Reading a nanobody interface on a YARHG domain

The surface this nanobody covers is a patch of helix and adjoining loops, where aromatic side chains lie among charged ones. It belongs to a YARHG domain-containing protein from Butyrivibrio. All the structures and binding effects described here are computed, and none has been measured.

Target sequence: MTEADLMWLSAQELTYARNEIYARHGFIFKSDELNEYFGSKSWYYPNPEFDGTLYGIEKSNALFIKDYQEKYNLQYKPN

Starting nanobody: QVQLVESGGGLVQPGGSLRLSCAASGFAINFYAMGWYRQAPGKQRELVARFEPPDDEDYADSVKGRFTISGDNAKNTVYLQMNSLKPEDTAVYYCNAEGNIRGSGRRYENYWGQGTQVTVSS

Structure prediction before any mutation:
Amino acid sequence: MTEADLMWLSAQELTYARNEIYARHGFIFKSDELNEYFGSKSWYYPNPEFDGTLYGIEKSNALFIKDYQEKYNLQYKPN
Amino acid sequence: QVQLVESGGGLVQPGGSLRLSCAASGFAINFYAMGWYRQAPGKQRELVARFEPPDDEDYADSVKGRFTISGDNAKNTVYLQMNSLKPEDTAVYYCNAEGNIRGSGRRYENYWGQGTQVTVSS
Repeated sequence: MTEADLMWLSAQELTYARNEIYARHGFIFKSDELNEYFGSKSWYYPNPEFDGTLYGIEKSNALFIKDYQEKYNLQYKPN
Repeated sequence: QVQLVESGGGLVQPGGSLRLSCAASGFAINFYAMGWYRQAPGKQRELVARFEPPDDEDYADSVKGRFTISGDNAKNTVYLQMNSLKPEDTAVYYCNAEGNIRGSGRRYENYWGQGTQVTVSS
């Protein structure tokens, strides 16, 4: 993943892309906005046992997006 | 039984560092929004740092770049690393756990520790 992959995304789109990594493991969000967004996805299957711990490339990608958002001041707080 | 126990406070000179710990029992910290708040005499309690699972960190502007929240799921403990301390950081620091409400009828959970004093003075 590179900055070129992210450079045209808004703060909201970046937040959704980062959280999709967790959602694909069935993470159950506290945020109503994220639960509505991911709950509408056919691939989303809630997993109460998933605590949010990522490994390998998924961890690297989530951290890359988070660091990019911090570097360019692109934080978005979902409801 | 839920319990939050803070430790690591004390007296430190300006420019110094402290690491606060919050040992949690009765719940797993990785499923809660964990935070540090502080209250100086005559002031309102204010957010210092907050971690919302799975990866969201939020800091008060006055501590950004100097303080870092972190957690150790194996020890069920949350930390606040405080660097470059200033006299204005003098306060009682409180650990907070805010429970996730899932579905209708789930009870909102909000737990506080008793606090640990941090004093930054020459």

Residues are numbered sequentially along each chain, with no antibody numbering scheme. In the starting model, the binder's CDR2 lies against the target's Y22, F27 and F29 and presents acidic side chains to its R18, K66 and K77. CDR1 meets the target's F50 and D51, while CDR3 reaches its I28 and K30. Each trial is compared with the baseline, the best design up to that point, and mutations always refer to the binder.

The first trial is F31I, and predicted binding is worse. In the baseline, this CDR1 phenylalanine rests against the target's F50 and D51. Isoleucine keeps no steady contact with the target, and the binder shifts. It is still hydrophobic, but shorter and branched near the backbone, so it probably cannot replace the reach and flat face of the ring.

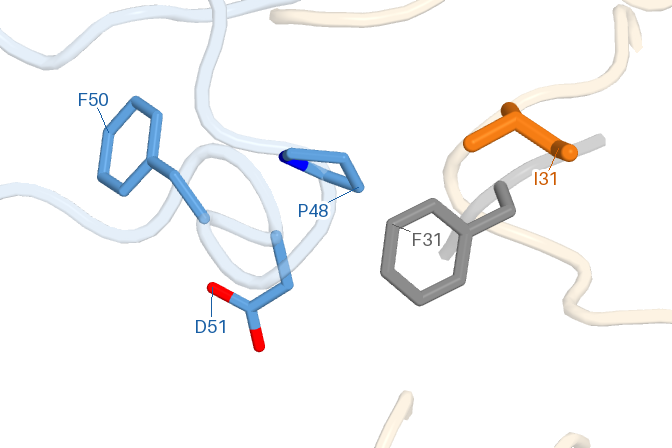
F31I beside the target's P48, F50 and D51, with the old side chain gray, the new one orange and target residues blue, as in all the close-ups. Dashes in these pictures mark polar contacts in a single prediction; some don't hold up in repeat predictions, and the text doesn't count them.

N100G, in CDR3, comes out as a neutral change in the prediction. The asparagine only grazes the target's K30, and glycine makes a backbone hydrogen bond to that residue instead. The side chain seems to contribute little, and the new bond brings no clear gain, so the baseline keeps N100.

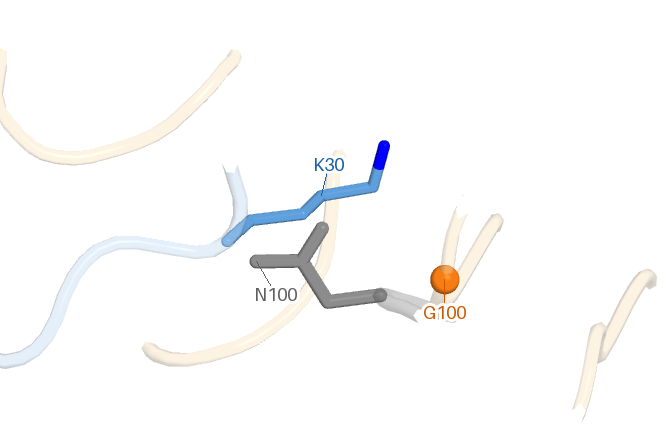
N100G near the target's K30, with the old binder laid onto the new pose.

The predicted effect of N30Y/D55W is much weaker binding. The binder's N30, in CDR1, lies against the target's D51 and hydrogen bonds to it. D55, in CDR2, is busier: it packs against the target's R18 and Y22, forms a salt bridge with R18, hydrogen bonds to Y22 and makes a backbone hydrogen bond to K66. With two large aromatics replacing these small polar residues, the model finds no convincing placement for the binder. Losing the aspartate's network is a plausible cause, but this trial cannot separate the mutations.

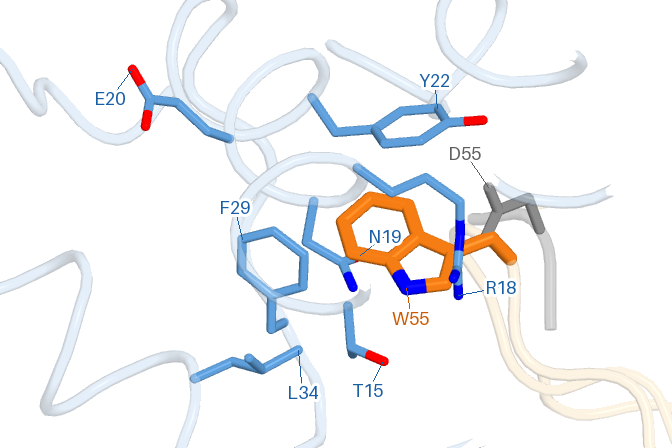
D55W among target residues including R18, N19, Y22 and F29, with the variant laid onto the earlier design's pose.

With D55N alone, the modelled interface is far poorer than the baseline's, and again no reliable pose emerges. Asparagine has nearly the size and shape of aspartate, but it cannot form a salt bridge with the target's R18, and one acceptor oxygen gives way to a donor group. I read this as evidence that the carboxylate itself matters.

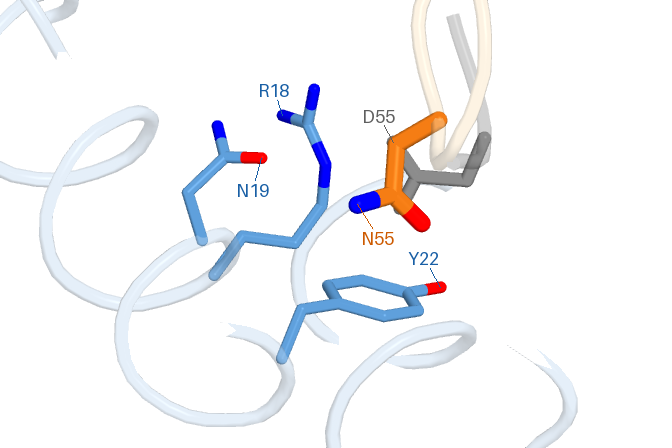
D55N beside the target's R18, N19 and Y22, with the variant laid onto the earlier design's pose.

The D58L variant shows essentially unchanged predicted binding. Aspartate and leucine alike only brush the target's K77 from this CDR2 position. Nearby, the binder's D56 trades its salt bridge with K77 for one with the target's R18. Position 58 looks peripheral and tolerant, and the mutation is not kept.

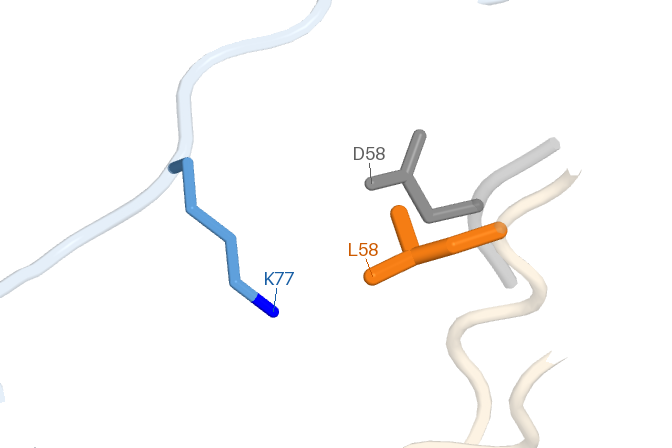
D58L next to the target's K77.

Under D55E, binding is predicted to be far worse. Glutamate keeps the charge that pairs with the target's R18, yet the binder no longer settles into a credible pose. The extra methylene presumably carries the carboxylate past the spot where it can engage both R18 and Y22. Taken with D55N, this suggests that the site needs the right length as well as the right charge.

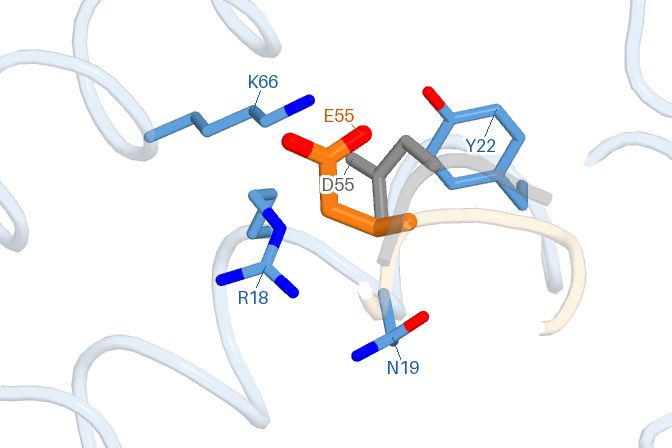
D55E with the target's R18, N19, Y22 and K66, the variant laid onto the earlier design's pose.

E98D/R102K is a computed setback. Both residues are in CDR3, where E98 forms a salt bridge with the target's K30 and R102 leans on its I28. The charges survive, but aspartate has less reach and lysine lacks arginine's flat guanidinium group. Either difference could matter, and without a trustworthy pose for the variant we cannot say which does.

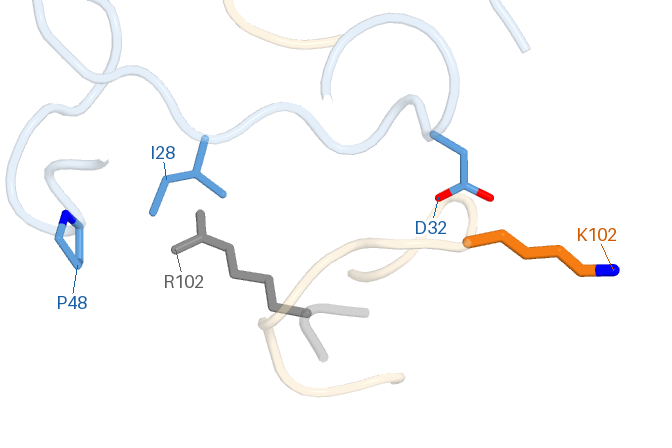
R102K near the target's I28, D32 and P48, with the variant laid onto the earlier design's pose.

P54V is expected to weaken binding greatly. This CDR2 proline nestles against three of the target's aromatics, Y22, F27 and F29, and the valine variant cannot be placed with any assurance. Proline's ring packs well on aromatic faces and also restrains the backbone just ahead of D55. Valine is of similar size, so the loss is more likely one of shape or loop geometry than of bulk.

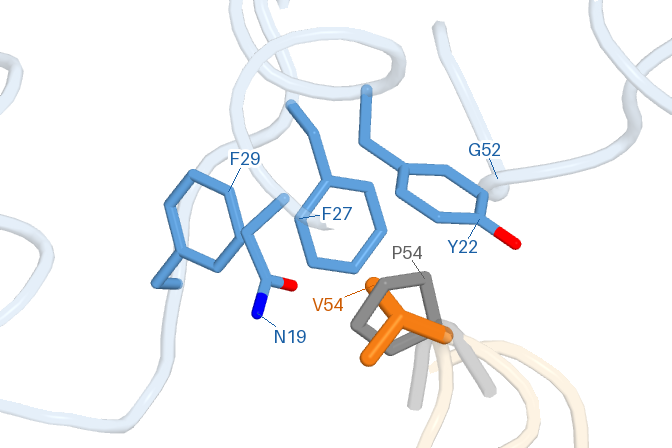
P54V among the target's N19, Y22, F27, F29 and G52, with the variant laid onto the earlier design's pose.

For F31P/D58L, the predicted interface falls far below the baseline's, with no dependable pose. Since D58L was neutral by itself, suspicion falls on F31P. Proline removes the ring that lay on the target's F50 and D51, and it may also distort the CDR1 backbone.

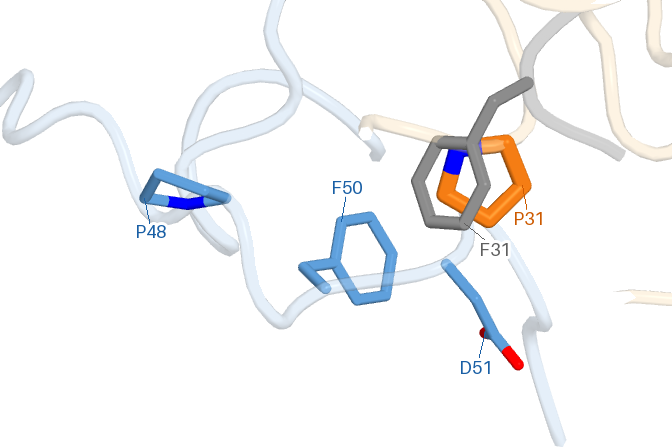
F31P beside the target's P48, F50 and D51.

The A33E variant shows improved predicted binding. The CDR1 alanine hardly reaches the target's K30, whereas glutamate packs along that lysine and forms a salt bridge with it. A close approach of like charges, between the binder's R50 and the target's K30, also disappears in this model. The likely explanation is that a longer, acidic side chain fills unused space and gives the lysine a second partner alongside the binder's E98. A33E is carried forward into the new baseline.

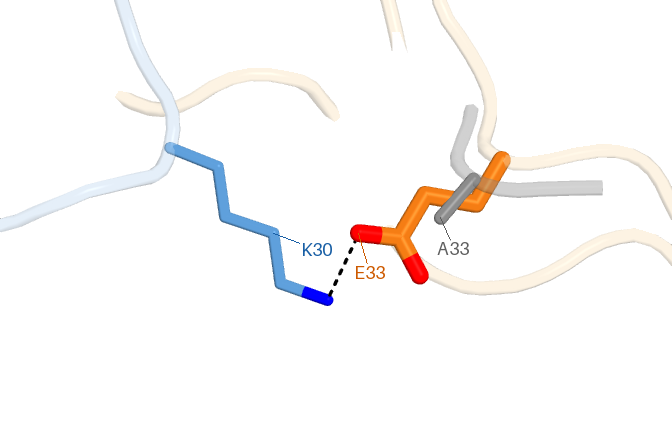
A33E next to the target's K30.

Under N30R/F31M, modelled binding is worse. Arginine still rests on the target's D51, but its hydrogen bond goes to the backbone of the target's P48, where asparagine's went to D51. Methionine leaves the target's F50 and D51 for its I28, and the binder shifts. An arginine near an aspartate might look attractive, yet no salt bridge appears. CDR1 seems to lose its original seating, though neither mutation can be blamed alone.

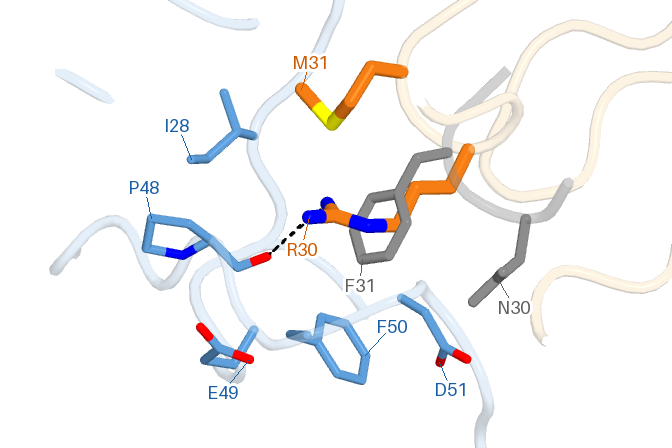
N30R/F31M with the target's I28, P48, E49, F50 and D51.

D56K is a large predicted setback. In the current baseline, this CDR2 aspartate forms a salt bridge with the target's R18, and the lysine variant has no well-defined pose. Reversing the charge removes that pairing and puts a cation near the target's R18, K66 and K77, where repulsion is the natural explanation.

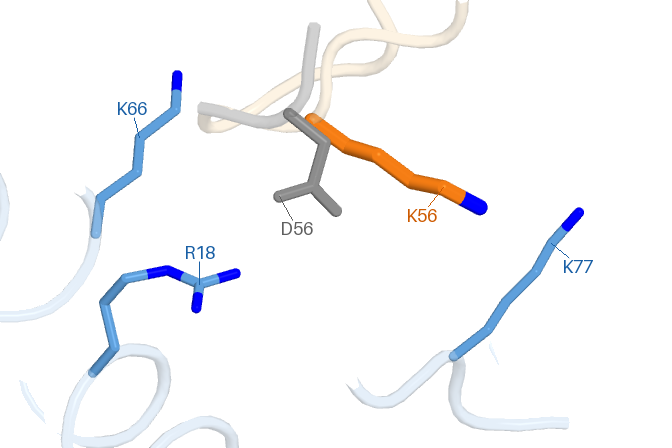
D56K near the target's R18, K66 and K77.

D55F is predicted to make binding much weaker. A phenyl ring could in principle stack on the target's R18 or Y22, but the model finds no convincing arrangement. Phenylalanine can supply neither the salt bridge nor the side-chain hydrogen bond of aspartate, and it needs more room. That fits the other replacements here, all of which give up the short carboxylate.

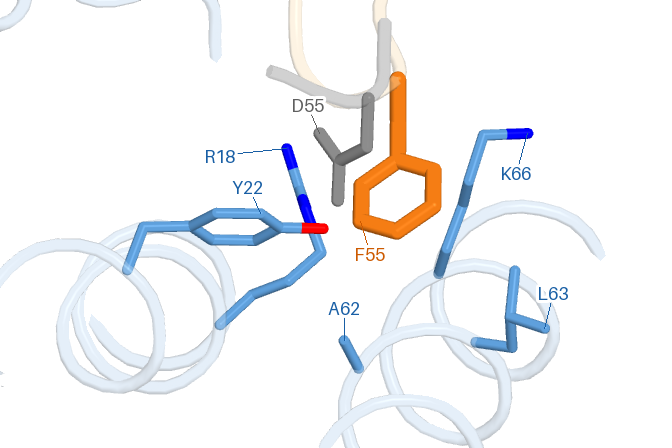
D55F among the target's R18, Y22, A62, L63 and K66.

With F31P/P54A, the computed interface is far worse than the baseline's, and the binder's position becomes uncertain. The pair removes both the phenylalanine on the target's F50 and D51 and the proline on its Y22 and F27. Alanine offers less surface and less backbone restraint than proline, but F31P was already suspect, so this says little about P54A itself.

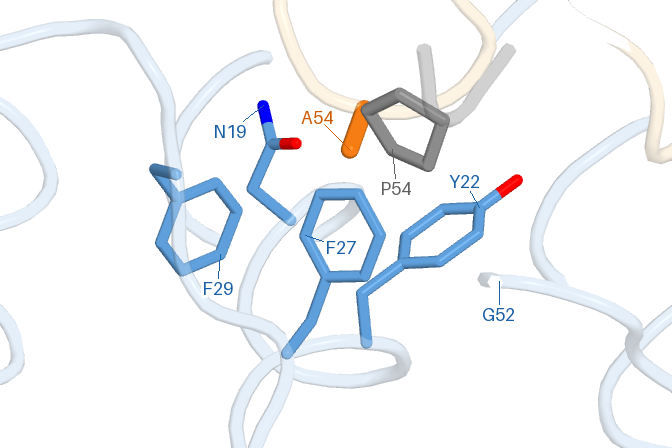
P54A beside the target's N19, Y22, F27, F29 and G52.

The P54L/G103D variant shows sharply reduced predicted binding, without a reliable pose. Leucine replaces the compact proline on the target's Y22 and F27, while aspartate adds a charge where a CDR3 glycine only skims the target's I28. The valine result makes the loss of proline a plausible cause, although the glycine may also matter to its own loop.

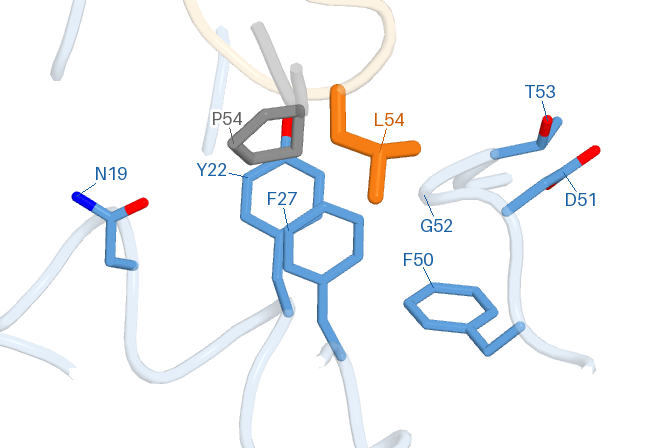
P54L with target residues including Y22, F27, F50 and D51, the variant laid onto the earlier design's pose.

Under P53R/D58H, binding is predicted to be better. The CDR2 proline at 53 makes only glancing contact with the target's F27, whereas arginine packs against that ring and hydrogen bonds to the backbone of the target's D51. Histidine at 58 has no steady contact, giving up the salt bridge that D58 makes with the target's K77 in this baseline. Elsewhere, the binder's F31 exchanges the target's F50 for E49, its R102 gains contact with the target's N35, and its R50 again comes close to the target's K30. The arginine's long stem and polar tip offer an appealing explanation, but neither mutation is tested alone. Both pass into the new baseline.

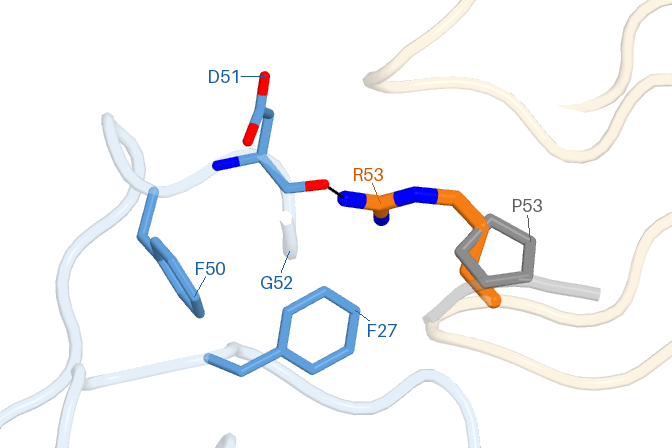
P53R beside the target's F27, F50, D51 and G52.

R53T/P54V is a severe setback in the prediction, leaving no credible pose. Threonine is probably too short to reproduce arginine's reach to the target's F27 and D51 backbone, and valine again replaces the proline on its three aromatics. P54V alone was very damaging on the starting design, so we cannot judge how much R53T adds.

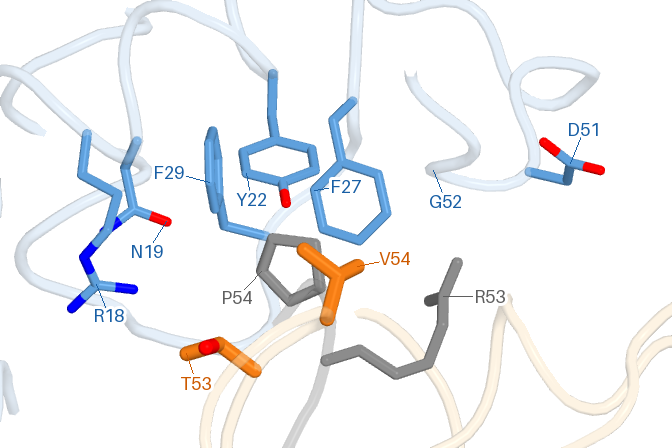
R53T/P54V among target residues including Y22, F27, F29 and D51.

The computed effect of F31M/R53I is much weaker binding. Isoleucine still touches the target's F27 but cannot make arginine's hydrogen bond to the D51 backbone. Methionine stays on the target's D51 and loses its E49. The binder shifts, and its R102 loses both a salt bridge with the target's D32 and its contact with N35. Hydrophobic contact alone appears insufficient to hold this arrangement, though the two mutations remain confounded.

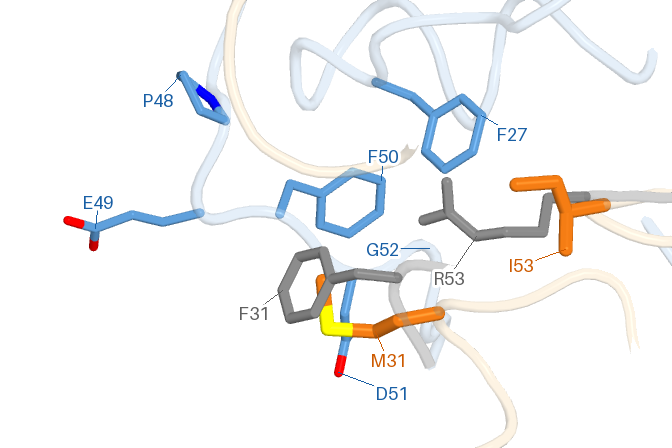
F31M/R53I with target residues including F27, E49, F50 and D51.

The best design overall carries A33E/P53R/D58H. Its predicted binding is far better than that of the starting nanobody, although confidence in the modelled interface is only moderate.

Final nanobody: QVQLVESGGGLVQPGGSLRLSCAASGFAINFYEMGWYRQAPGKQRELVARFERPDDEHYADSVKGRFTISGDNAKNTVYLQMNSLKPEDTAVYYCNAEGNIRGSGRRYENYWGQGTQVTVSS

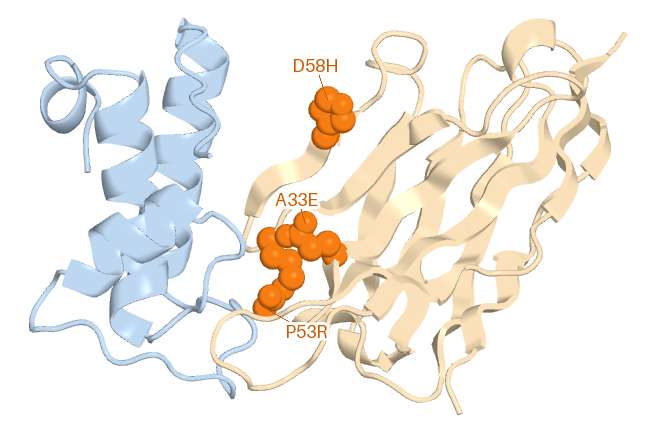
The final complex, with the target pale blue, the binder pale orange and the side chains that differ from the start shown as orange spheres.

What the predictions favor on this target is, above all, a closely fitted CDR2: proline at 54 against the target's Y22, F27 and F29, then aspartate at 55 engaging its R18 and Y22. Acidic residues suit the surrounding basic surface. In the final model, the binder's D56, E57 and E52 pair with the target's R18, K66 and K77 respectively, though E57 and E52 were never varied. The target's K30 also appears to prefer acidic company, with the binder's E33 packed against it and E98 forming a salt bridge.

Toward the target's D51, the models favor phenylalanine at binder position 31, with asparagine at 30 and arginine at 53 supported only by paired mutations. The same caution applies to E98 and to R102, which ends up on the target's D32 and N35. Positions 58 and 100 seem more forgiving. The changes to avoid are a positive charge at 56, loss of the ring at 31, and replacement of P54 or D55, where even conservative substitutions are predicted to cost a great deal.